Side-chain changes in a minibinder against a Roadblock/LAMTOR2 domain-containing protein

Target sequence: MDIIIYREEQFQIDEILKNFLKNSGSKTVLLITPSGFTISRQGNIPGVNIESLAVLSAGTFASTREIARLIGEEEFTVLFHQGKRYNIHFSLIVKDVIFVAIFENTTTIGMVRLFARETAKSLEKILFEIKRRKRIPMSGGAVEPENVKRDIFKEEKGDK

Starting binder sequence: MKEELIGFLRELKRELEKAKNEKERDIVLRKAARIRRAILMIKYGIDVEPEELFEKLKKMSKEEAKKAFEDWIKELE

Computed backbone of the complex, before any changes:
């Protein structure tokens, strides 16, 4: 899936996620596509490969979606993994963008879920616009608006 | 969200009362600092670092901190 994110959109997303970290006490947060592409990452856990984490997180949610289908549930929109040190909250935004928060016992799942929900509300309009873009022939990234608005009906006409 | 924040503050007040040592107390105060930061941002548009709020809370006595939590609950009510 090709994604185009305008520079202003990228800035807004990054700031919204930074605010999430400050409110929730989470160590890191990822916003990723179903294919495992990272839209934004804020915070850090030393020694963690973020690309691998994003891909594995997308796969985890895809597997959980298959479980939902088998039992007749349309989909699970929230998933929680509890570990000895780290806990992981997953949720969906605008149906398929995956929000991943990793946190320790210095905060609680209740606080993380509250602020994840509020963060999802803040992200909805921006992510909806990003998803509506069709015919993006290259990998996602921050670009200026004038450079990416093409008629998707003519997807084979790119000069690259 | 207002009612959820009030609920968290009431729970933190109980946790602060039960804290047996400085480590347990500091965990409670760090959570309270993040709730206070959220209140400041949402109601007043004030962007304060949670660590700054924690350091102020850490200087308070247990009774002073509980009073602060009660005042914040009133701000939300």
């Amino acid at each position: 899936m090709d994604i185009i994110i305008y520079r202003e959109e990228q800035f807004q997303i990054d700031e919204i996620l930074k605010n999430f970290l400050k409110n929730s006490g989470s160590k890191t947060v990822l916003l990723i596509t179903p294919s495992g592409f990272t839209i934004s990452r804020q915070g850090n856990i030393p020694g963690v490969n973020i690309e691998s984490l994003a891909v594995l997180s997308a796969g985890t949610f895809a597997s959980t979606r298959e479980i939902a289908r088998l039992i007749g549930e349309e989909e699970f929109t929230v998933l929680f993994h509890q570990g000895k040190r780290y806990n992981i909250h997953f949720s969906l935004i605008v149906k398929d963008v995956i929000f991943v928060a990793i946190f320790e016992n210095t905060t609680t799942i209740g606080m993380v879920r509250l602020f994840a929900r509020e963060t999802a509300k803040s992200l909805e309009k921006i992510l909806f616009e990003i998803k509506r873009r069709k015919r993006i022939p290259m990998s996602g990234g921050a670009v200026e608006p004038e450079n990416v608005k093409r008629d998707i009906f003519k997807e084979e006409k790119g000069d690259k | 969200m207002k009612e959820e924040l009030i609920g968290f503050l009431r729970e933190l007040k109980r946790e602060l009362e039960k804290a047996k040592n400085e480590k347990e107390r500091d965990i409670v105060l760090r959570k309270a600092a993040r709730i206070r930061r959220a209140i400041l941002m949402i109601k007043y548009g004030i962007d304060v670092e949670p660590e700054e709020l924690f350091e102020k809370l850490k200087k308070m006595s247990k009774e002073e901190a509980k009073k602060a939590f009660e005042d914040w609950i009133k701000e939300l009510e």

All structures and binding effects below are model predictions, and experiments might show something different.

1. The first variant makes the binder changes F8N, K31R and E49N. F8 lies against target G110, M111 and L114, K31 rests on target T107, T108 and M111, and E49 forms a salt bridge with target K22. The variant is far less likely to bind, by the model, and the starting design remains the running best. No reliable bound arrangement emerges. Losing a hydrophobic ring and an ion pair could be costly, but the changes cannot be judged separately.

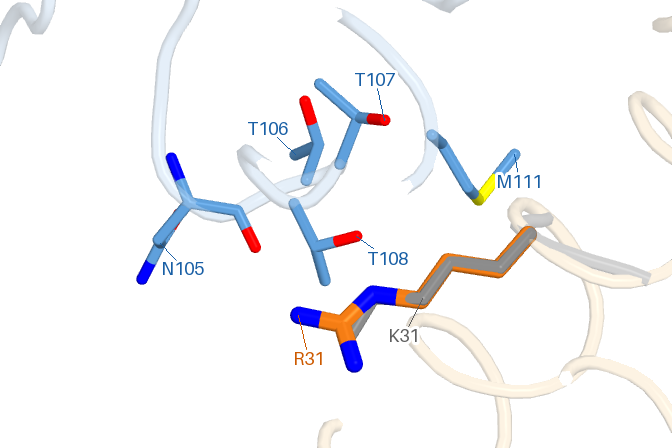
K31R overlaid on the earlier design's pose near target T107, T108 and M111, with the old side chain gray, the new one orange and target residues blue. These views use one predicted model apiece and draw its polar contacts as dashes; only those that persist from model to model count as bonds in the text.

2. R34F replaces a helix 2 arginine that contacts target N23 and G25. The change is predicted to weaken binding and is dropped. The ring lies against target S24, G25 and T106, while binder R37 loses its hydrogen bond to target N19 and binder E49 its salt bridge with target K22. This small, largely polar patch probably offers an aromatic ring little to bury.

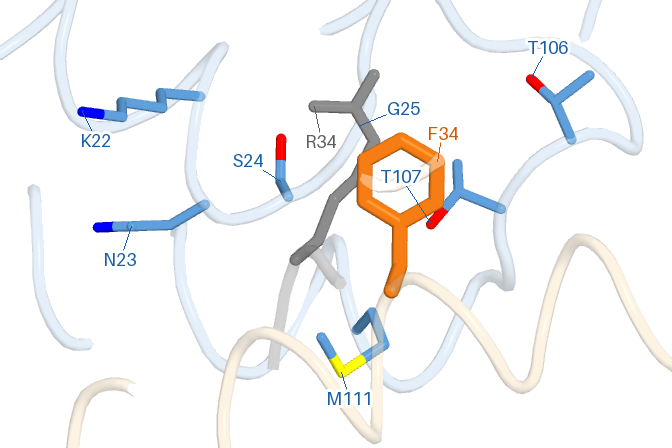
R34F near target N23, S24, G25 and T106.

3. R34W puts tryptophan in place of the same arginine, beside target N23 and G25. It ranks worse than the running best and is discarded. The model cannot place this binder with confidence, although the result again suggests that the site disfavors bulky rings.

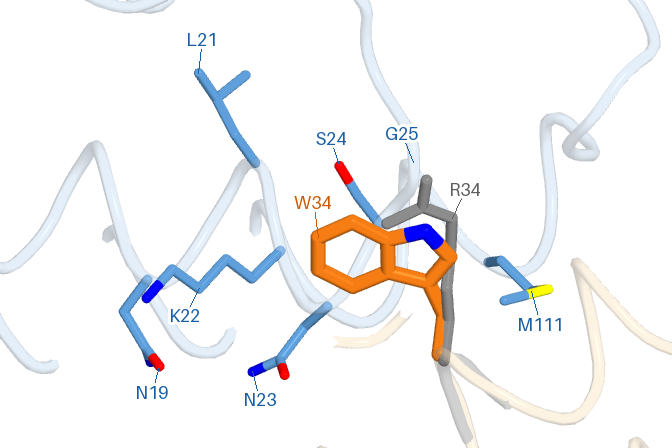
R34W overlaid on the earlier design's pose near target N23, S24 and G25.

4. K31R alone changes the helix 2 lysine that rests on target T107, T108 and M111. This variant is predicted to bind much more tightly and becomes the running best. R31 keeps the positive charge and touches target T108 and M111, so its contacts do not explain the gain. The result does suggest that variant 1 suffered from F8N, E49N or both.

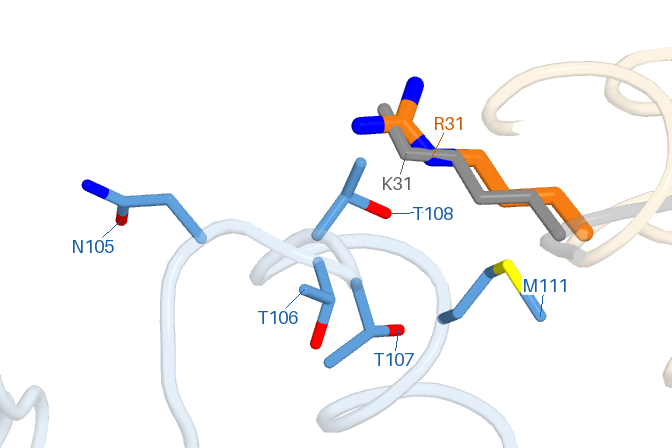
K31R near target T107, T108 and M111.

5. F8Y, D47E and E49Q are made together. Binder F8, in helix 1, sits against target G110, M111 and L114, and the binder's loop residues D47 and E49 pair with target K22 in the running best. The combination is predicted to be strongly deleterious and is not kept. Its docking is too uncertain to interpret. A hydroxyl on a hydrophobic patch, or an altered acidic loop, could be responsible.

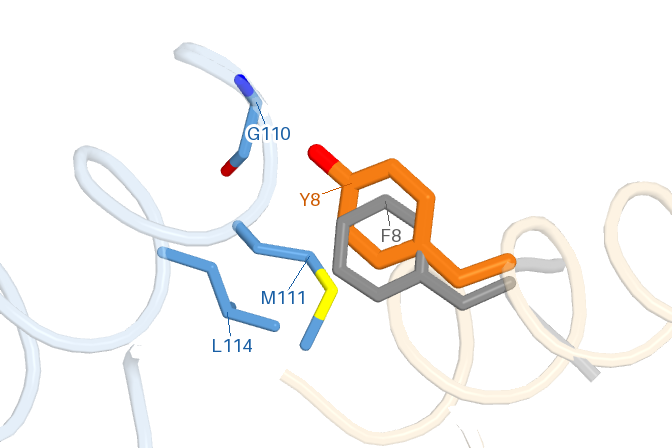
F8Y near target G110, M111 and L114.

6. L12V in helix 1 and R30H in helix 2 alter binder residues that make no persistent contact with the target. The pair is predicted to strengthen binding and joins K31R in the running best. Neither new side chain touches the target consistently, but binder I27 now reaches target T106, and binder R31 reaches T106 and T107. The benefit may be indirect, through the seating of helix 2, and cannot be assigned to either change.

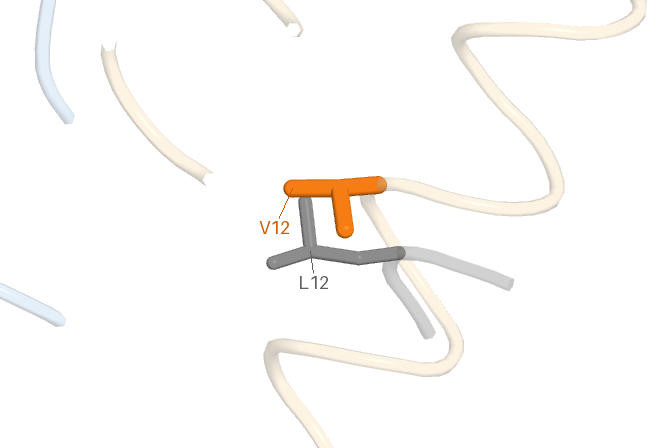
L12V, with no target residue close enough to be drawn.

7. E4D is combined with E49Q. Binder E4, in helix 1, contacts target L114 and forms a salt bridge with target R117, while binder E49 pairs with target K22. The variant is predicted to bind more weakly, so the running best stands. D4 retains the glutamate's contacts, but neutral Q49 disengages. Binder R37 also loses its hydrogen bond to target N19, and binder P50 leaves K22. Either the shorter acid or the missing charge could contribute.

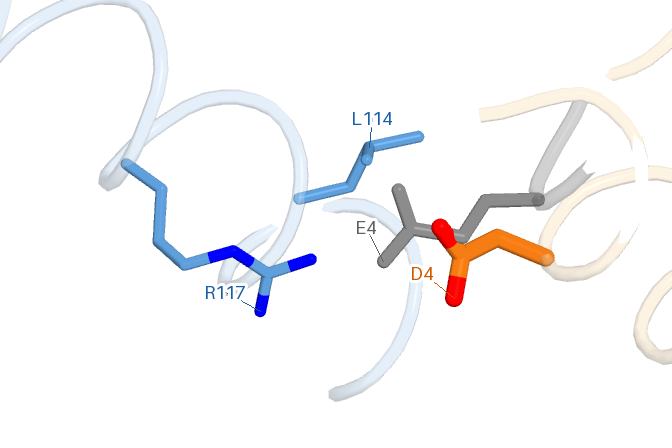
E4D near target L114 and R117.

8. This variant carries E4M, L5M and E49R. Binder E4 and L5 both lie against target L114, with E4 also paired to target R117 and E49 to target K22. It ranks far worse and is set aside. M4 still touches L114 but cannot form a salt bridge, M5 only grazes L114, and R49 has no lasting contact. Removing acids opposite basic target residues is a plausible cause, as is looser packing at position 5.

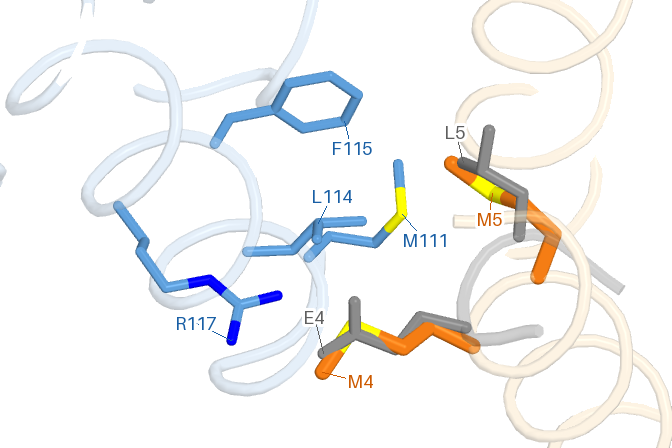
E4M and L5M near target M111, L114, F115 and R117.

9. E4Y alone replaces the glutamate that touches target L114 and pairs with target R117. The change is predicted to weaken binding greatly and is not carried forward. Y4 keeps the L114 contact but has no charge to offer R117. With no other change present, this suggests that the ion pair matters and that a larger hydrophobic surface cannot replace it.

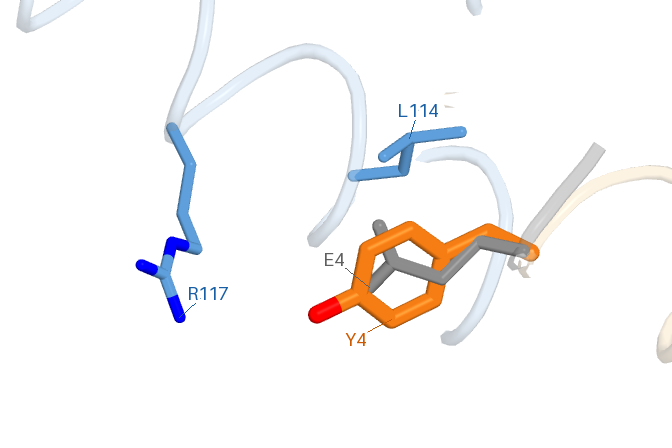
E4Y near target L114 and R117.

10. R34N shortens a binder residue that now hydrogen-bonds to the backbone of target L21 and K22 and contacts target N23 and G25. The change is predicted to be roughly neutral, and the running best keeps its arginine. N34 bonds to the backbone of target T106 instead, while the links from binder R37 to target N19 and from binder E49 to target K22 disappear. Gains and losses may approximately cancel.

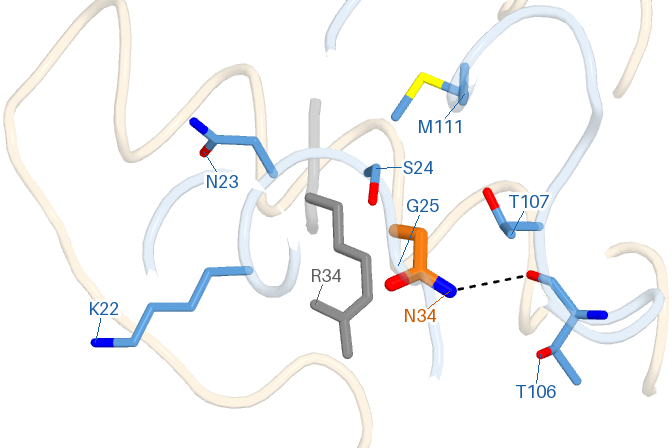
R34N near target K22, N23, G25 and T106.

11. E4N, L5K and R31G change both binder helices at the interface. E4 and L5 contact target L114, E4 pairs with target R117, and R31 lies along target T106, T107 and T108. The model finds this variant much less likely to bind, and it is discarded. No dependable pose is available. Each change is a plausible liability: N4 lacks the charge, K5 brings one to a hydrophobic patch, and G31 removes a side chain and tends to destabilize a helix.

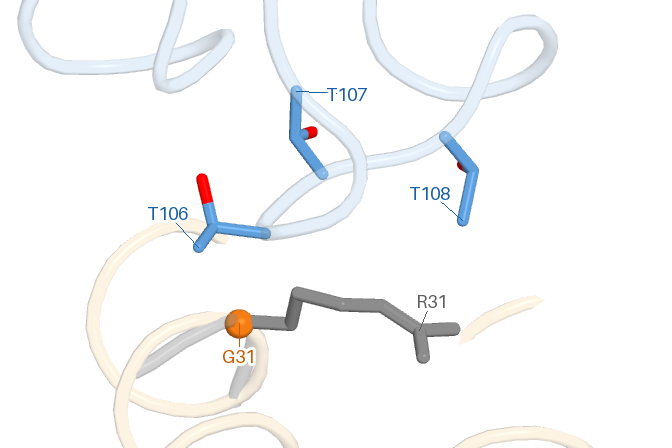
R31G overlaid on the earlier design's pose near target T106, T107 and T108.

12. I27D, R31Q and M41N all fall in helix 2. Binder I27 touches target T106, R31 covers target T106 to T108, and M41 only brushes target N19. Together they are predicted to be strongly deleterious, leaving the running best unchanged. N41 gains a hydrogen bond to N19, but D27 loses touch with the target and Q31 makes only marginal contact with T106 and T108. Poorer coverage of this target loop may explain the loss, though no single change is isolated.

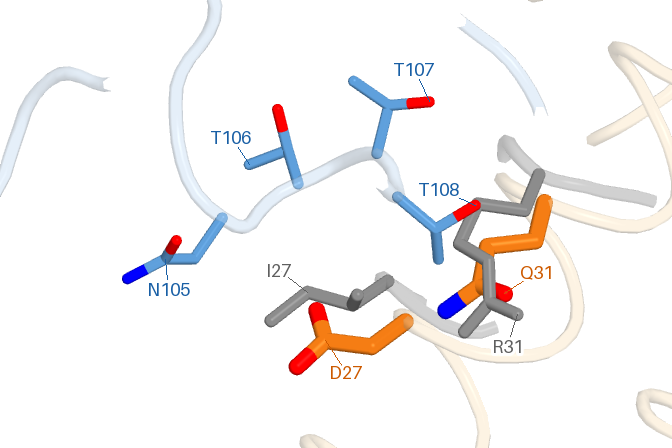
R31Q and I27D near target N105, T106, T107 and T108.

13. E49P and P50R sit where the binder's loop enters helix 3. E49 forms a salt bridge with target K22, and P50 rests against that lysine. The variant is predicted to bind far more weakly and is dropped. Its placement on the target is unresolved. Trading an acid for a base near K22 may be unfavorable, and moving the proline could disturb the start of the helix.

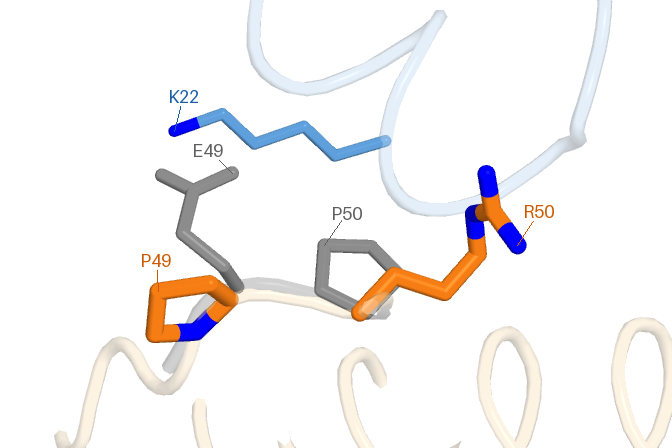
E49P and P50R overlaid on the earlier design's pose near target K22.

14. E4D alone shortens the acid that contacts target L114 and pairs with target R117. It ranks worse and is not adopted. D4 preserves those interactions, yet binder R37 loses target N19 and binder P50 loses target K22, as in variant 7. The shorter side chain may need a small shift of the binder to reach R117, and could account for that earlier result without E49Q.

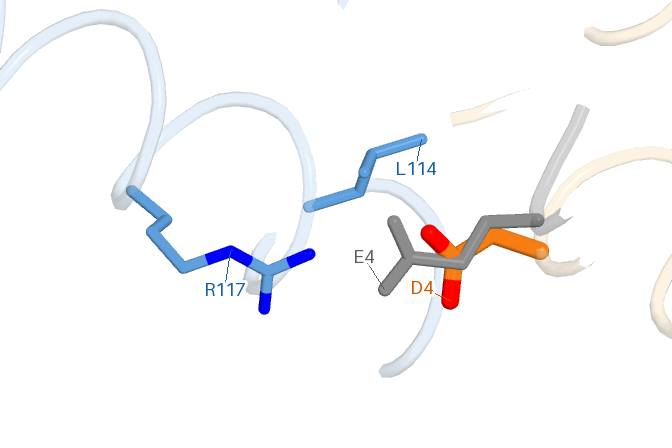
E4D on its own, near target L114 and R117.

15. R31Q, M41R and I42L are combined in helix 2. Binder R31 lies along target T106 to T108, M41 grazes target N19, and I42 has no regular target contact. The set is predicted to be beneficial and becomes the running best. Q31 covers the same loop and hydrogen-bonds to the backbone of target N105, while its own backbone bonds to that of T106. R41 hydrogen-bonds to target N19 and N23 and lies against K22 despite their like charges. L42 stays clear of the target. The polar contacts may explain the gain, but credit cannot be divided, and variant 12 shows that R31Q does not ensure one.

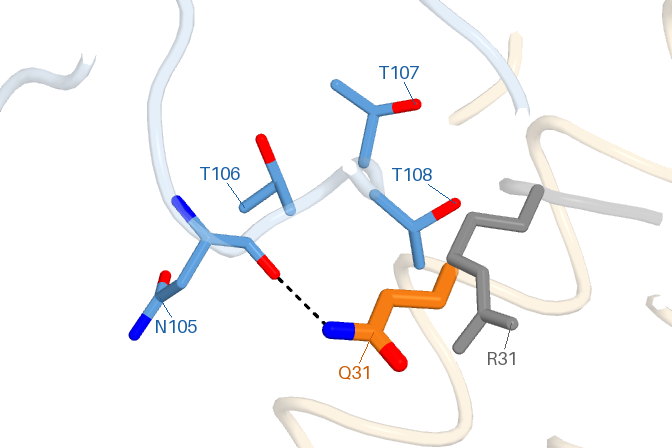
R31Q near target N105, T106, T107 and T108.

16. R34N is made in this new background, where binder R34 contacts target T106 and T107 and hydrogen-bonds to the T106 backbone. The variant is more likely to bind, by the model, and the change is kept. N34 preserves the hydrogen bond with a shorter, less flexible side chain. Unlike in variant 10, the arginine has already left the target K22 backbone, so there may be less to lose by replacing it.

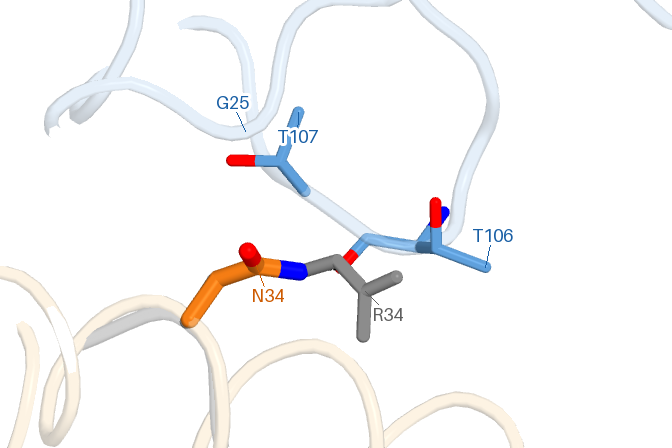
R34N near target G25, T106 and T107.

Variant 16 is the best design overall. It ranks far better than the start, has a confidently predicted interface, and carries L12V, R30H, K31Q, R34N, M41R and I42L.

Final binder sequence: MKEELIGFLREVKRELEKAKNEKERDIVLHQAANIRRAILRLKYGIDVEPEELFEKLKKMSKEEAKKAFEDWIKELE

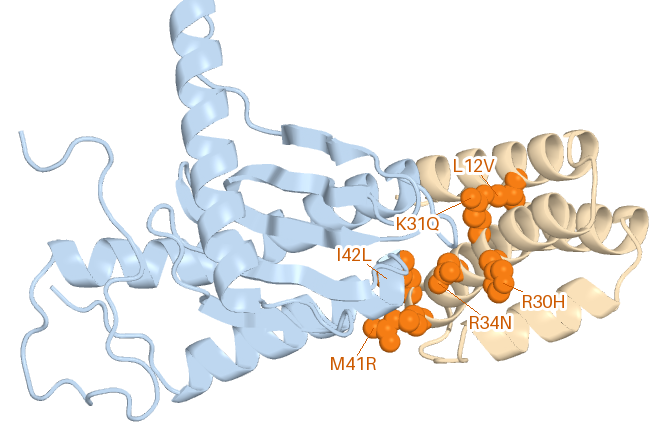
The final complex, with the target pale blue, the binder pale orange and side chains that differ from the start as orange spheres.

The predictions favor a binder that covers the target's hydrophobic helix face at M111, L114 and F115 with nonpolar side chains. Binder M1, L5, F8, I35, A38 and L42 do this in the final design. Every variant altering L5 or F8 ranks far worse, although each includes other changes. At the edge of this patch, glutamate is preferred at binder position 4, opposite target R117. Aspartate is predicted to weaken binding, and tyrosine much more so.

Along the target loop from N105 to T108, the predictions favor polar side chains that can bond to exposed backbone, flanked by binder I27 and H30. Position 31 does much better with arginine than lysine, and accepts glutamine alongside R41 and L42. In that setting position 34 prefers asparagine, while the aromatic rings tried there in the starting design rank worse.

Near target N19, K22 and N23, the favored design uses R41 as a long hydrogen-bond donor, with R37 resting against K22. Replacing binder E49 also appears best avoided, though the evidence is weaker: all variants lacking it rank worse, but none isolates it, and it has no steady target contact in the final model.